The target is a DUF4288 domain-containing protein from Bacillaceae.

Target sequence: MTIYLIQFEAIPHTDNPESEECVGAFVNCWVKSTNTKLALNKAKKYVNNQGWEVISIEDQFIASRDMYLGETEEDEELLESFDKAMREGISAFFYKYEEYEDLDENESDIIH

Starting nanobody, numbered sequentially along the chain: QVQLVESGGGLVQVGGSLRLSCVVSGSNFRLSPVGWYRQAPGKRREMVADIFTDRFKRYAGSVKGRFTISRDNAKKTSYLQMNNVKPEDTGVYYCRLMREDDYWGQGTQVTVSS

A model of the two together, with the target as the first chain:
Amino acid sequence: MTIYLIQFEAIPHTDNPESEECVGAFVNCWVKSTNTKLALNKAKKYVNNQGWEVISIEDQFIASRDMYLGETEEDEELLESFDKAMREGISAFFYKYEEYEDLDENESDIIH
Amino acid sequence: QVQLVESGGGLVQVGGSLRLSCVVSGSNFRLSPVGWYRQAPGKRREMVADIFTDRFKRYAGSVKGRFTISRDNAKKTSYLQMNNVKPEDTGVYYCRLMREDDYWGQGTQVTVSS
Repeated sequence: MTIYLIQFEAIPHTDNPESEECVGAFVNCWVKSTNTKLALNKAKKYVNNQGWEVISIEDQFIASRDMYLGETEEDEELLESFDKAMREGISAFFYKYEEYEDLDENESDIIH
Repeated sequence: QVQLVESGGGLVQVGGSLRLSCVVSGSNFRLSPVGWYRQAPGKRREMVADIFTDRFKRYAGSVKGRFTISRDNAKKTSYLQMNNVKPEDTGVYYCRLMREDDYWGQGTQVTVSS
């Protein structure tokens, strides 16, 4: 069994309370699996059960614990996520983002 | 201790180009999204661009097509390439390392002159 790190964008379901506070998230998802295809399917199911939908898959690669120990400072948040995947088979860290604060510049560009 | 240092700001003429850099130390840079924000005088700080992976980038509508965000994980650096700058691009530009508790740089001034 290998730990795969899958990086994707997800949006909250309309009935997820998070939909009132954010419009989406960047997600790191650590998955214990035998291959990348199964890992991706597990990740999608895992976040869906938490009220999120995967909308874009950005990267997938094999992760190892030493990726979090060779830096200038150990990142306890990410290391705990990795270790949770080792114990429980899967974990995810959501970097949530809110709606843009300025006026809709896309609407202005479209008018032109 | 996590530190973010922006550089590359300055005076640029309308229609010109400028490249900003954000060097991050004391953190696992590779797995964290980086954002660029700006604040003009009298306005709230606003998102300009974020990058998660080299292939996953977001842009504010006002800069899409003119600005490009990138990252070099080996150098723990994010870049914001600003092309075809406009007067409304004037402000202090900040980088943000996205964590449970966000980290911010001190900012670098960009002034667009006509």

Every structure and binding effect described here was computed, and none was measured.

The first design changed the binder's Pro33 to Trp and Arg99 to Leu, and predicted binding heavily favored the starting nanobody, which stayed the baseline. Pro33 in CDR1 had rested against target Phe26 and Tyr95, while Arg99 in CDR3 had formed a salt bridge with target Asp75. The variant could not be placed reliably, so its contacts offered no explanation.

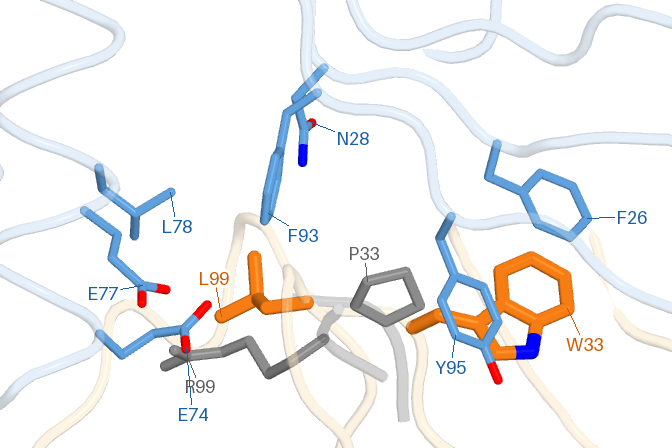
Pro33 to Trp and Arg99 to Leu near target Phe26, Tyr95 and Glu77, with old side chains gray, new ones orange and target residues blue. Only one of the repeated predictions is pictured each time, with dashes for its possible hydrogen bonds; the discussion ignores those that don't recur across predictions.

After Ser32 to His and Arg55 to Asn, the binder was predicted to hold on about as tightly as the baseline, which was kept. His32 hydrogen-bonded to target Tyr95, which serine had only grazed. In CDR2, Asn55 replaced arginine's bond to the backbone of target Glu58 with one to its side chain. Lost CDR1 contacts with target Met67 and Phe61 may have offset any gain.

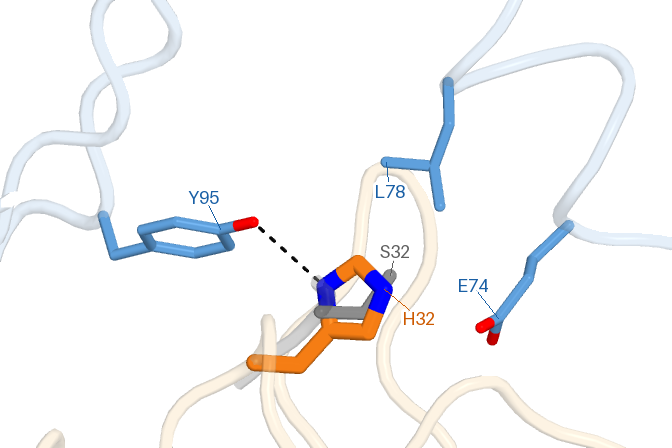
Ser32 to His beside target Glu74, Leu78 and Tyr95.

The design with Leu31 to Gln and Glu100 to Lys was a stronger predicted binder and became the baseline. Gln31 kept leucine's contacts with target Leu5, Tyr68 and Leu78 while adding a hydrogen bond to Tyr68. In CDR3, Glu100 had sat near the like-charged target Glu77, whereas Lys100 bonded to that residue through its backbone and touched target Phe93. Both the new bonds and the relief of repulsion could have helped.

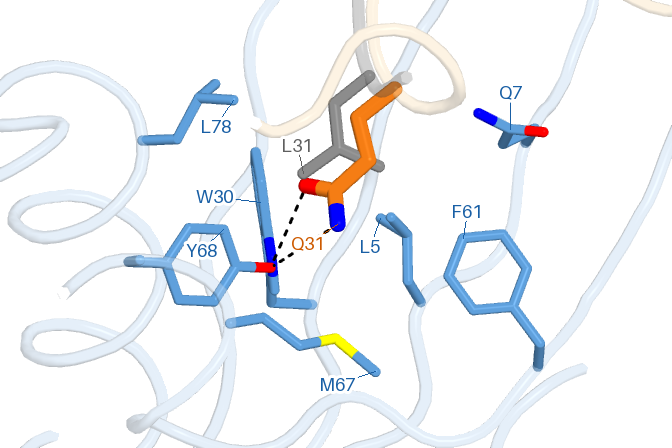
Leu31 to Gln among target Leu5, Tyr68 and Leu78.

With Gln31 to Leu and Phe56 to Tyr, the modelled complex formed less readily, and neither substitution was kept. Leu31 gave up the hydrogen bond to target Tyr68, while Tyr56 in CDR2 met the same target residues as phenylalanine: Glu9, Phe26 and Glu58. This suggested that the glutamine's amide was useful, though the added hydroxyl might also have carried a cost.

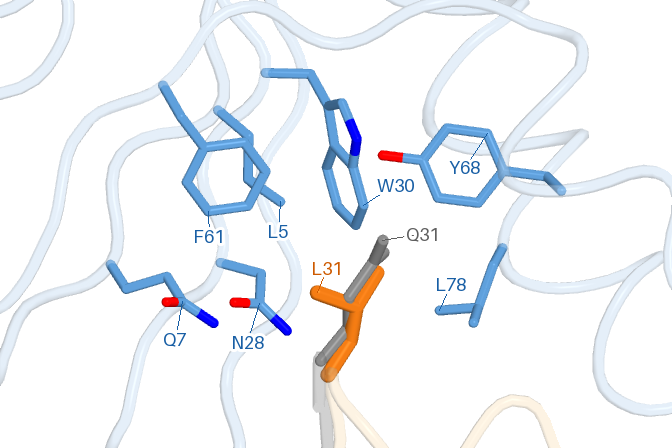
Gln31 to Leu near target Leu5, Asn28 and Tyr68.

Modelling Arg30 to Gly with Pro33 to Phe indicated severely impaired binding. Glycine lost arginine's salt bridge to target Asp59 and its contact with target Phe61. Phe33 still met target Phe26 and Tyr95, but the binder's Asp50 and Met98 lost touch with those rings, perhaps crowded out by its bulk.

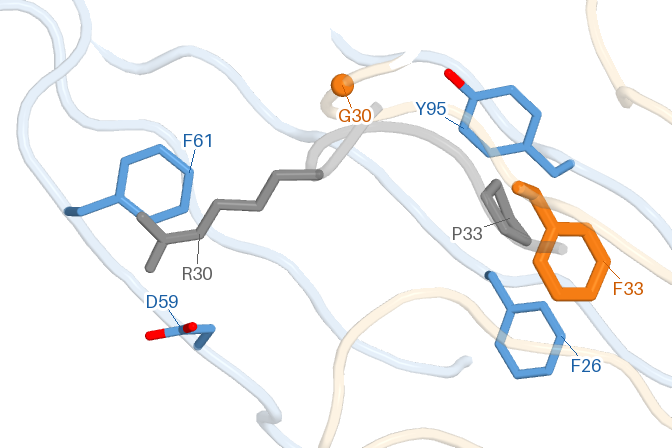
Arg30 to Gly and Pro33 to Phe, with target Phe26, Asp59, Phe61 and Tyr95.

For Asn28 to Lys, Thr53 to Phe and Arg58 to Tyr, the predicted consequence was a large loss. The binder's Asn28 had hydrogen-bonded to target Asp75 and the Met67 backbone, Thr53 had bonded to target Glu58, and Arg58 had lain against target Tyr97 and Tyr100. No dependable arrangement emerged for the variant, leaving the cause unclear.

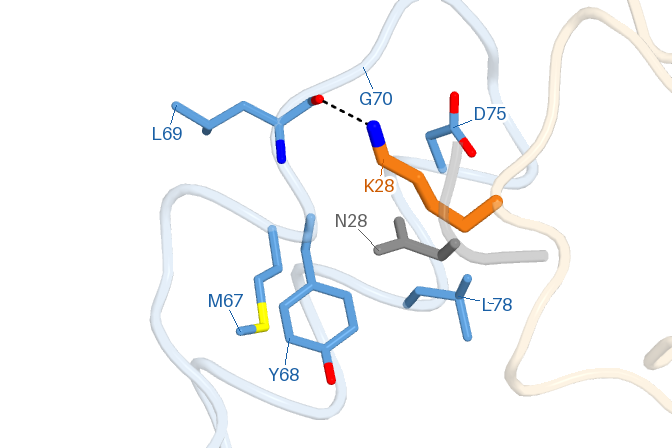
Asn28 to Lys near target Met67, Tyr68 and Asp75.

Gly26 to Leu with Phe56 to Leu had the predicted advantage over the baseline and replaced it. Leu26 in CDR1 brushed target Asp75, where glycine had made no lasting contact. Leu56 retained phenylalanine's partners and also reached target Phe8, while the binder's Arg58 settled against target Phe26. A smaller hydrophobic side chain may have fitted these strands better, although the substitutions were not tested separately.

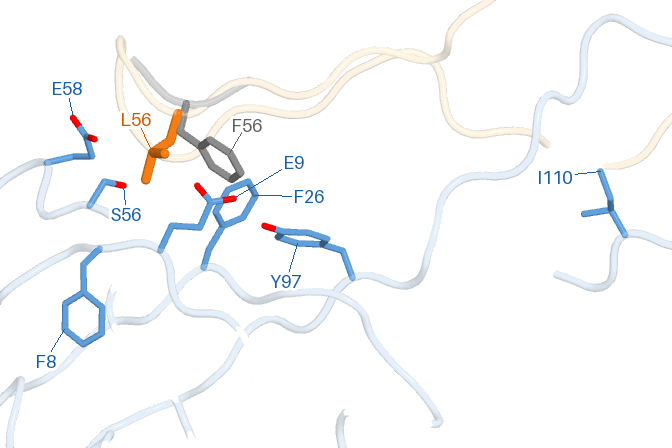
Phe56 to Leu beside target Phe8, Glu9, Phe26 and Glu58.

After Arg30 to Thr, Phe52 to Ile and Arg99 to Lys, the modelled binder held on far more loosely and shifted position. Phe52 in CDR2 had covered target Gln7, Phe26, Val27 and Asn28, but isoleucine reached only Phe26. Thr30 left target Phe61, and Lys99 kept the salt bridge to target Asp75 but lost target Leu78. The smaller contact surface plausibly explained the decline.

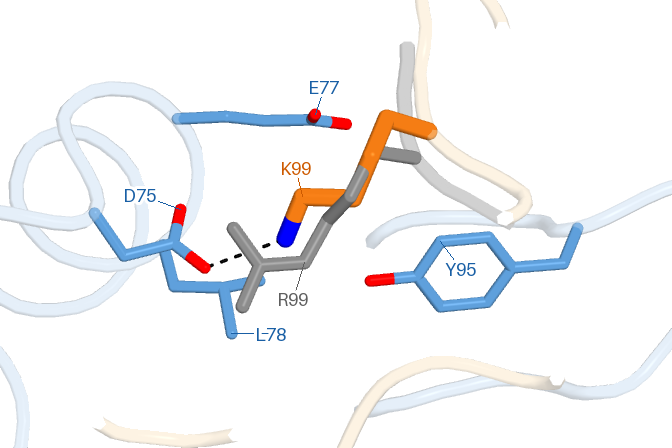
Arg99 to Lys near target Asp75, Glu77 and Leu78.

The design with Leu26 to Lys and Ser27 to Gly was a weaker predicted binder. It too shifted, with Lys26 lying against target Thr72 and Gly27, unlike serine, drifting away from target Met67. The binder's Asn28 lost its contact with target Tyr68. Glycine's flexibility may have unsettled the loop, and lysine found no salt bridge despite the acidic surroundings.

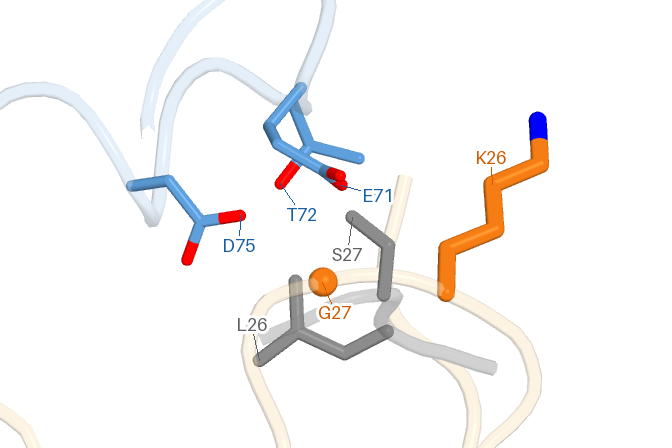
Leu26 to Lys and Ser27 to Gly near target Glu71, Thr72 and Asp75, with the old binder laid onto the new pose.

Upon changing Asn28 to His and Arg55 to Tyr, the complex was predicted to form much less readily. His28 still bonded to target Asp75 but lost the backbone of target Met67. Tyr55 merely leaned on target Glu58, where arginine had supplied a salt bridge and a hydrogen bond to the backbone. The rings were probably poor replacements for these polar links.

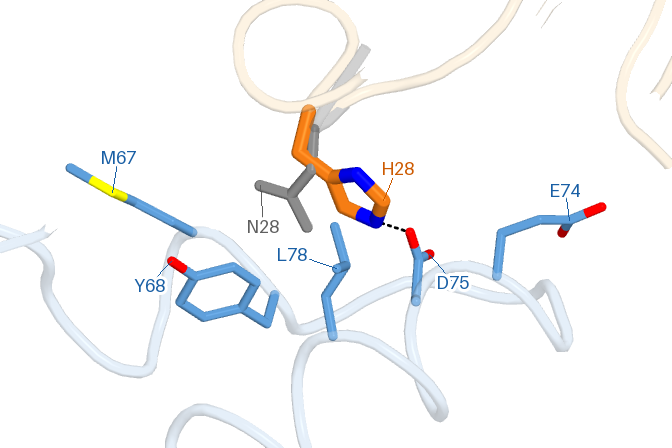
Asn28 to His among target Met67, Tyr68 and Asp75.

Arg96 to Leu, Met98 to Phe and Arg99 to Ser, all in CDR3, appeared to enhance computed binding and were carried forward. Phe98 touched target Phe26 as well as methionine's partner Tyr95, an arrangement that likely suited this aromatic patch. Ser99 traded the salt bridge with target Asp75 for a hydrogen bond to target Glu74, so that bridge was dispensable here. Neither residue at position 96 made steady target contact, leaving its role unexplained.

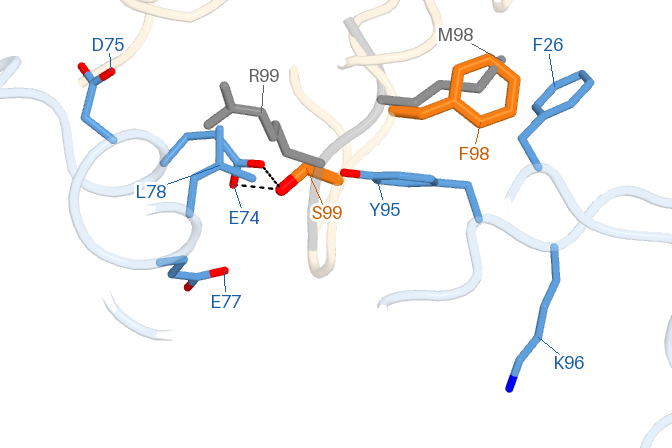
Met98 to Phe and Arg99 to Ser, with target Phe26, Glu74, Asp75 and Tyr95.

Ser27 to Tyr, Pro33 to Thr and Asp50 to Glu brought a predicted loss. Tyr27 added contacts with target Met67, Leu69 and Gly70, and Thr33 kept proline's partners. However, Glu50 in CDR2 lost aspartate's contact with target Phe26, and the binder's Asn28 lost its bond to target Tyr68. The extra surface at the edge apparently did not compensate.

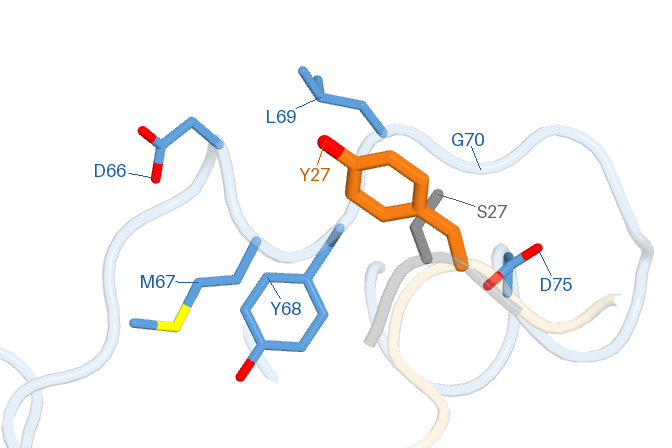
Ser27 to Tyr beside target Met67, Leu69 and Gly70.

Between the design with Asn28 to Phe, Phe52 to Ile and Phe98 to Ile and the baseline, predicted binding favored the baseline. Phe28 reached target Phe61 but could not reproduce asparagine's hydrogen bond to target Tyr68. Ile52 again touched only target Phe26, and Ile98 only target Tyr95. Branched side chains seemed unable to cover the strands as the rings had.

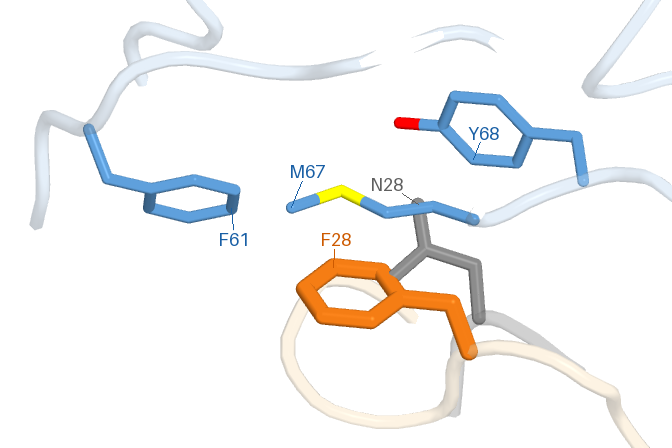
Asn28 to Phe near target Phe61, Met67 and Tyr68.

After Pro33 to Phe and Phe52 to Ile, the predicted hold on the target was far looser. Phe33 spread onto target Gln7, Val27 and Asn28, the very residues that position 52 gave up. Meanwhile, the binder's Thr53 lost its bond to target Glu58 and Leu56 left target Phe26. Supplying the ring from a different loop apparently did not reproduce the fit.

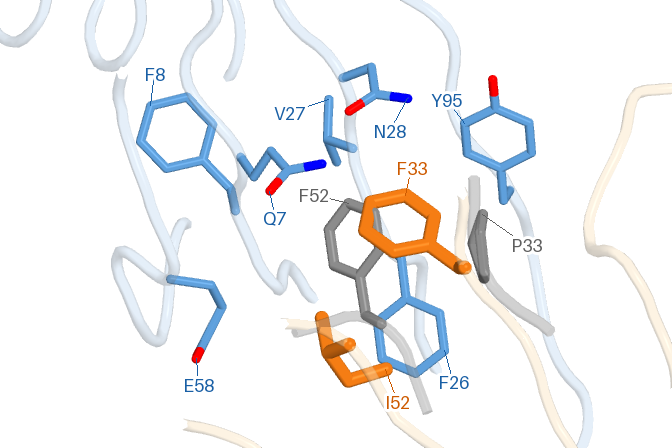
Pro33 to Phe and Phe52 to Ile over target Gln7, Phe26, Val27 and Asn28.

The design with Leu26 to Ile, Arg30 to Glu and Phe52 to Leu was a much weaker predicted binder. Ile26 kept target Glu74 but lost Asp75 and Leu78, and Leu52 fell short of target Val27 and Asn28. Glu30 still touched target Phe61, but its reversed charge removed the salt bridge to target Asp59. Each loss could have contributed.

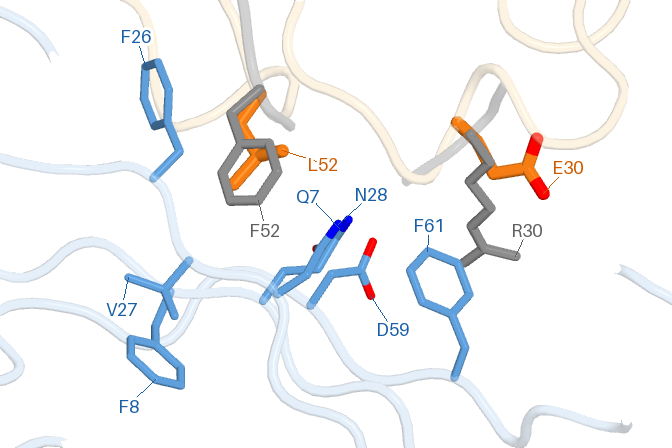
Arg30 to Glu and Phe52 to Leu, with target Phe26, Val27, Asp59 and Phe61.

With Gln31 to Leu and Leu56 to Phe, both returns to starting residues, the modelled complex formed far less readily. Leu31 lost glutamine's hydrogen bonds to target Tyr68 and Gln7, the latter made through the binder's backbone. Phe56 added a contact with target Tyr97. As before, the result was consistent with position 31 benefiting from a polar tip.

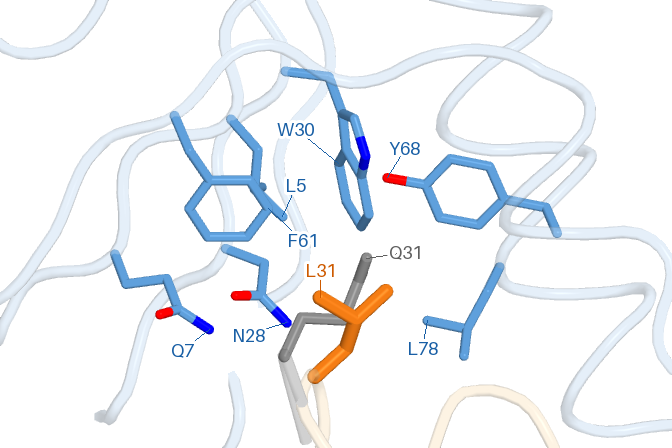
Gln31 to Leu beside target Leu5, Gln7 and Tyr68.

In the model, Ser27 to Gly, Arg55 to Lys and Phe98 to Leu sharply impaired binding. Gly27 preserved the backbone bond to target Asp75, but Lys55 lost arginine's bond to the backbone of target Glu58. Leu98 left target Phe26 and only skimmed Tyr95. Keeping a positive charge and a hydrophobic side chain was apparently insufficient without the original shapes.

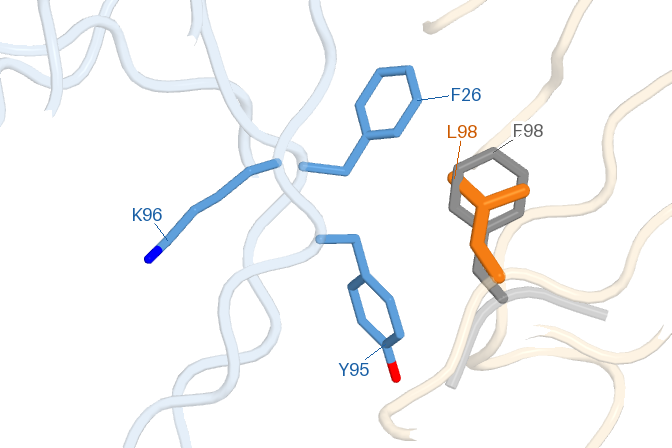
Phe98 to Leu near target Phe26, Tyr95 and Lys96.

The computed effect of Arg55 to Glu with Lys100 to Met was a large loss. Glu55 placed a negative charge beside target Glu58 and gave up the bond to its backbone. Met100 kept lysine's contact with target Phe93 but removed a positive charge. Both substitutions probably worsened the electrostatic match with this acidic target.

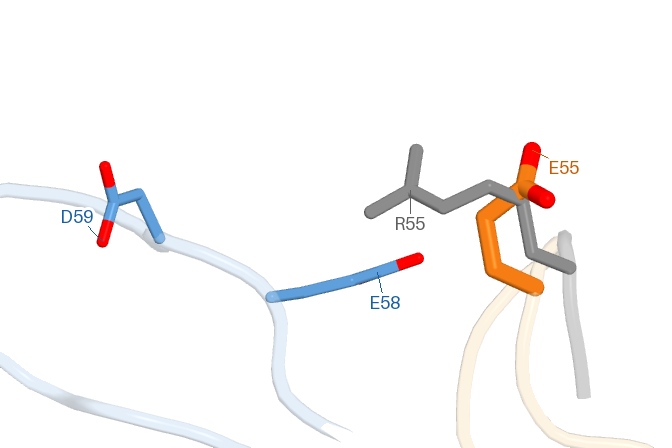
Arg55 to Glu beside target Glu58 and Asp59.

The best design overall therefore carried Gly26 to Leu, Leu31 to Gln, Phe56 to Leu, Arg96 to Leu, Met98 to Phe, Arg99 to Ser and Glu100 to Lys. It was predicted to bind far better than the starting nanobody, with a confidently modelled interface.

Final sequence: QVQLVESGGGLVQVGGSLRLSCVVSLSNFRQSPVGWYRQAPGKRREMVADIFTDRLKRYAGSVKGRFTISRDNAKKTSYLQMNNVKPEDTGVYYCLLFSKDDYWGQGTQVTVSS

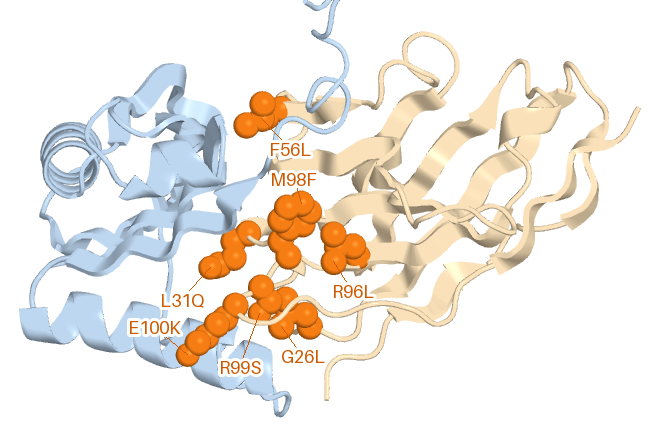
The whole final complex, with the target pale blue, the binder pale orange and side chains that differ from the start as orange spheres.

For this target, the predictions favor close coverage of the strands around its Phe26 and Tyr95. On the binder, that means aromatic rings at positions 52 and 98, a compact proline at 33, aspartate at 50 and leucine at 56. Beside the target's helices, they favor Asn28 and Gln31, whose amides bond to target Tyr68, with Leu26 and Ser99 meeting target Glu74. They also favor Arg30 opposite target Asp59, lysine at 100, and a hydrogen bond to target Glu58 from position 55, made by arginine or perhaps asparagine.

The predictions argue against acidic residues at binder positions 30, 55 and 100, bulky rings at 33, aliphatic replacements for Phe52 or Phe98, and giving up the amides at 28 and 31. Because every design combined substitutions, these preferences are inferences from the overall pattern, and no single residue's contribution was isolated.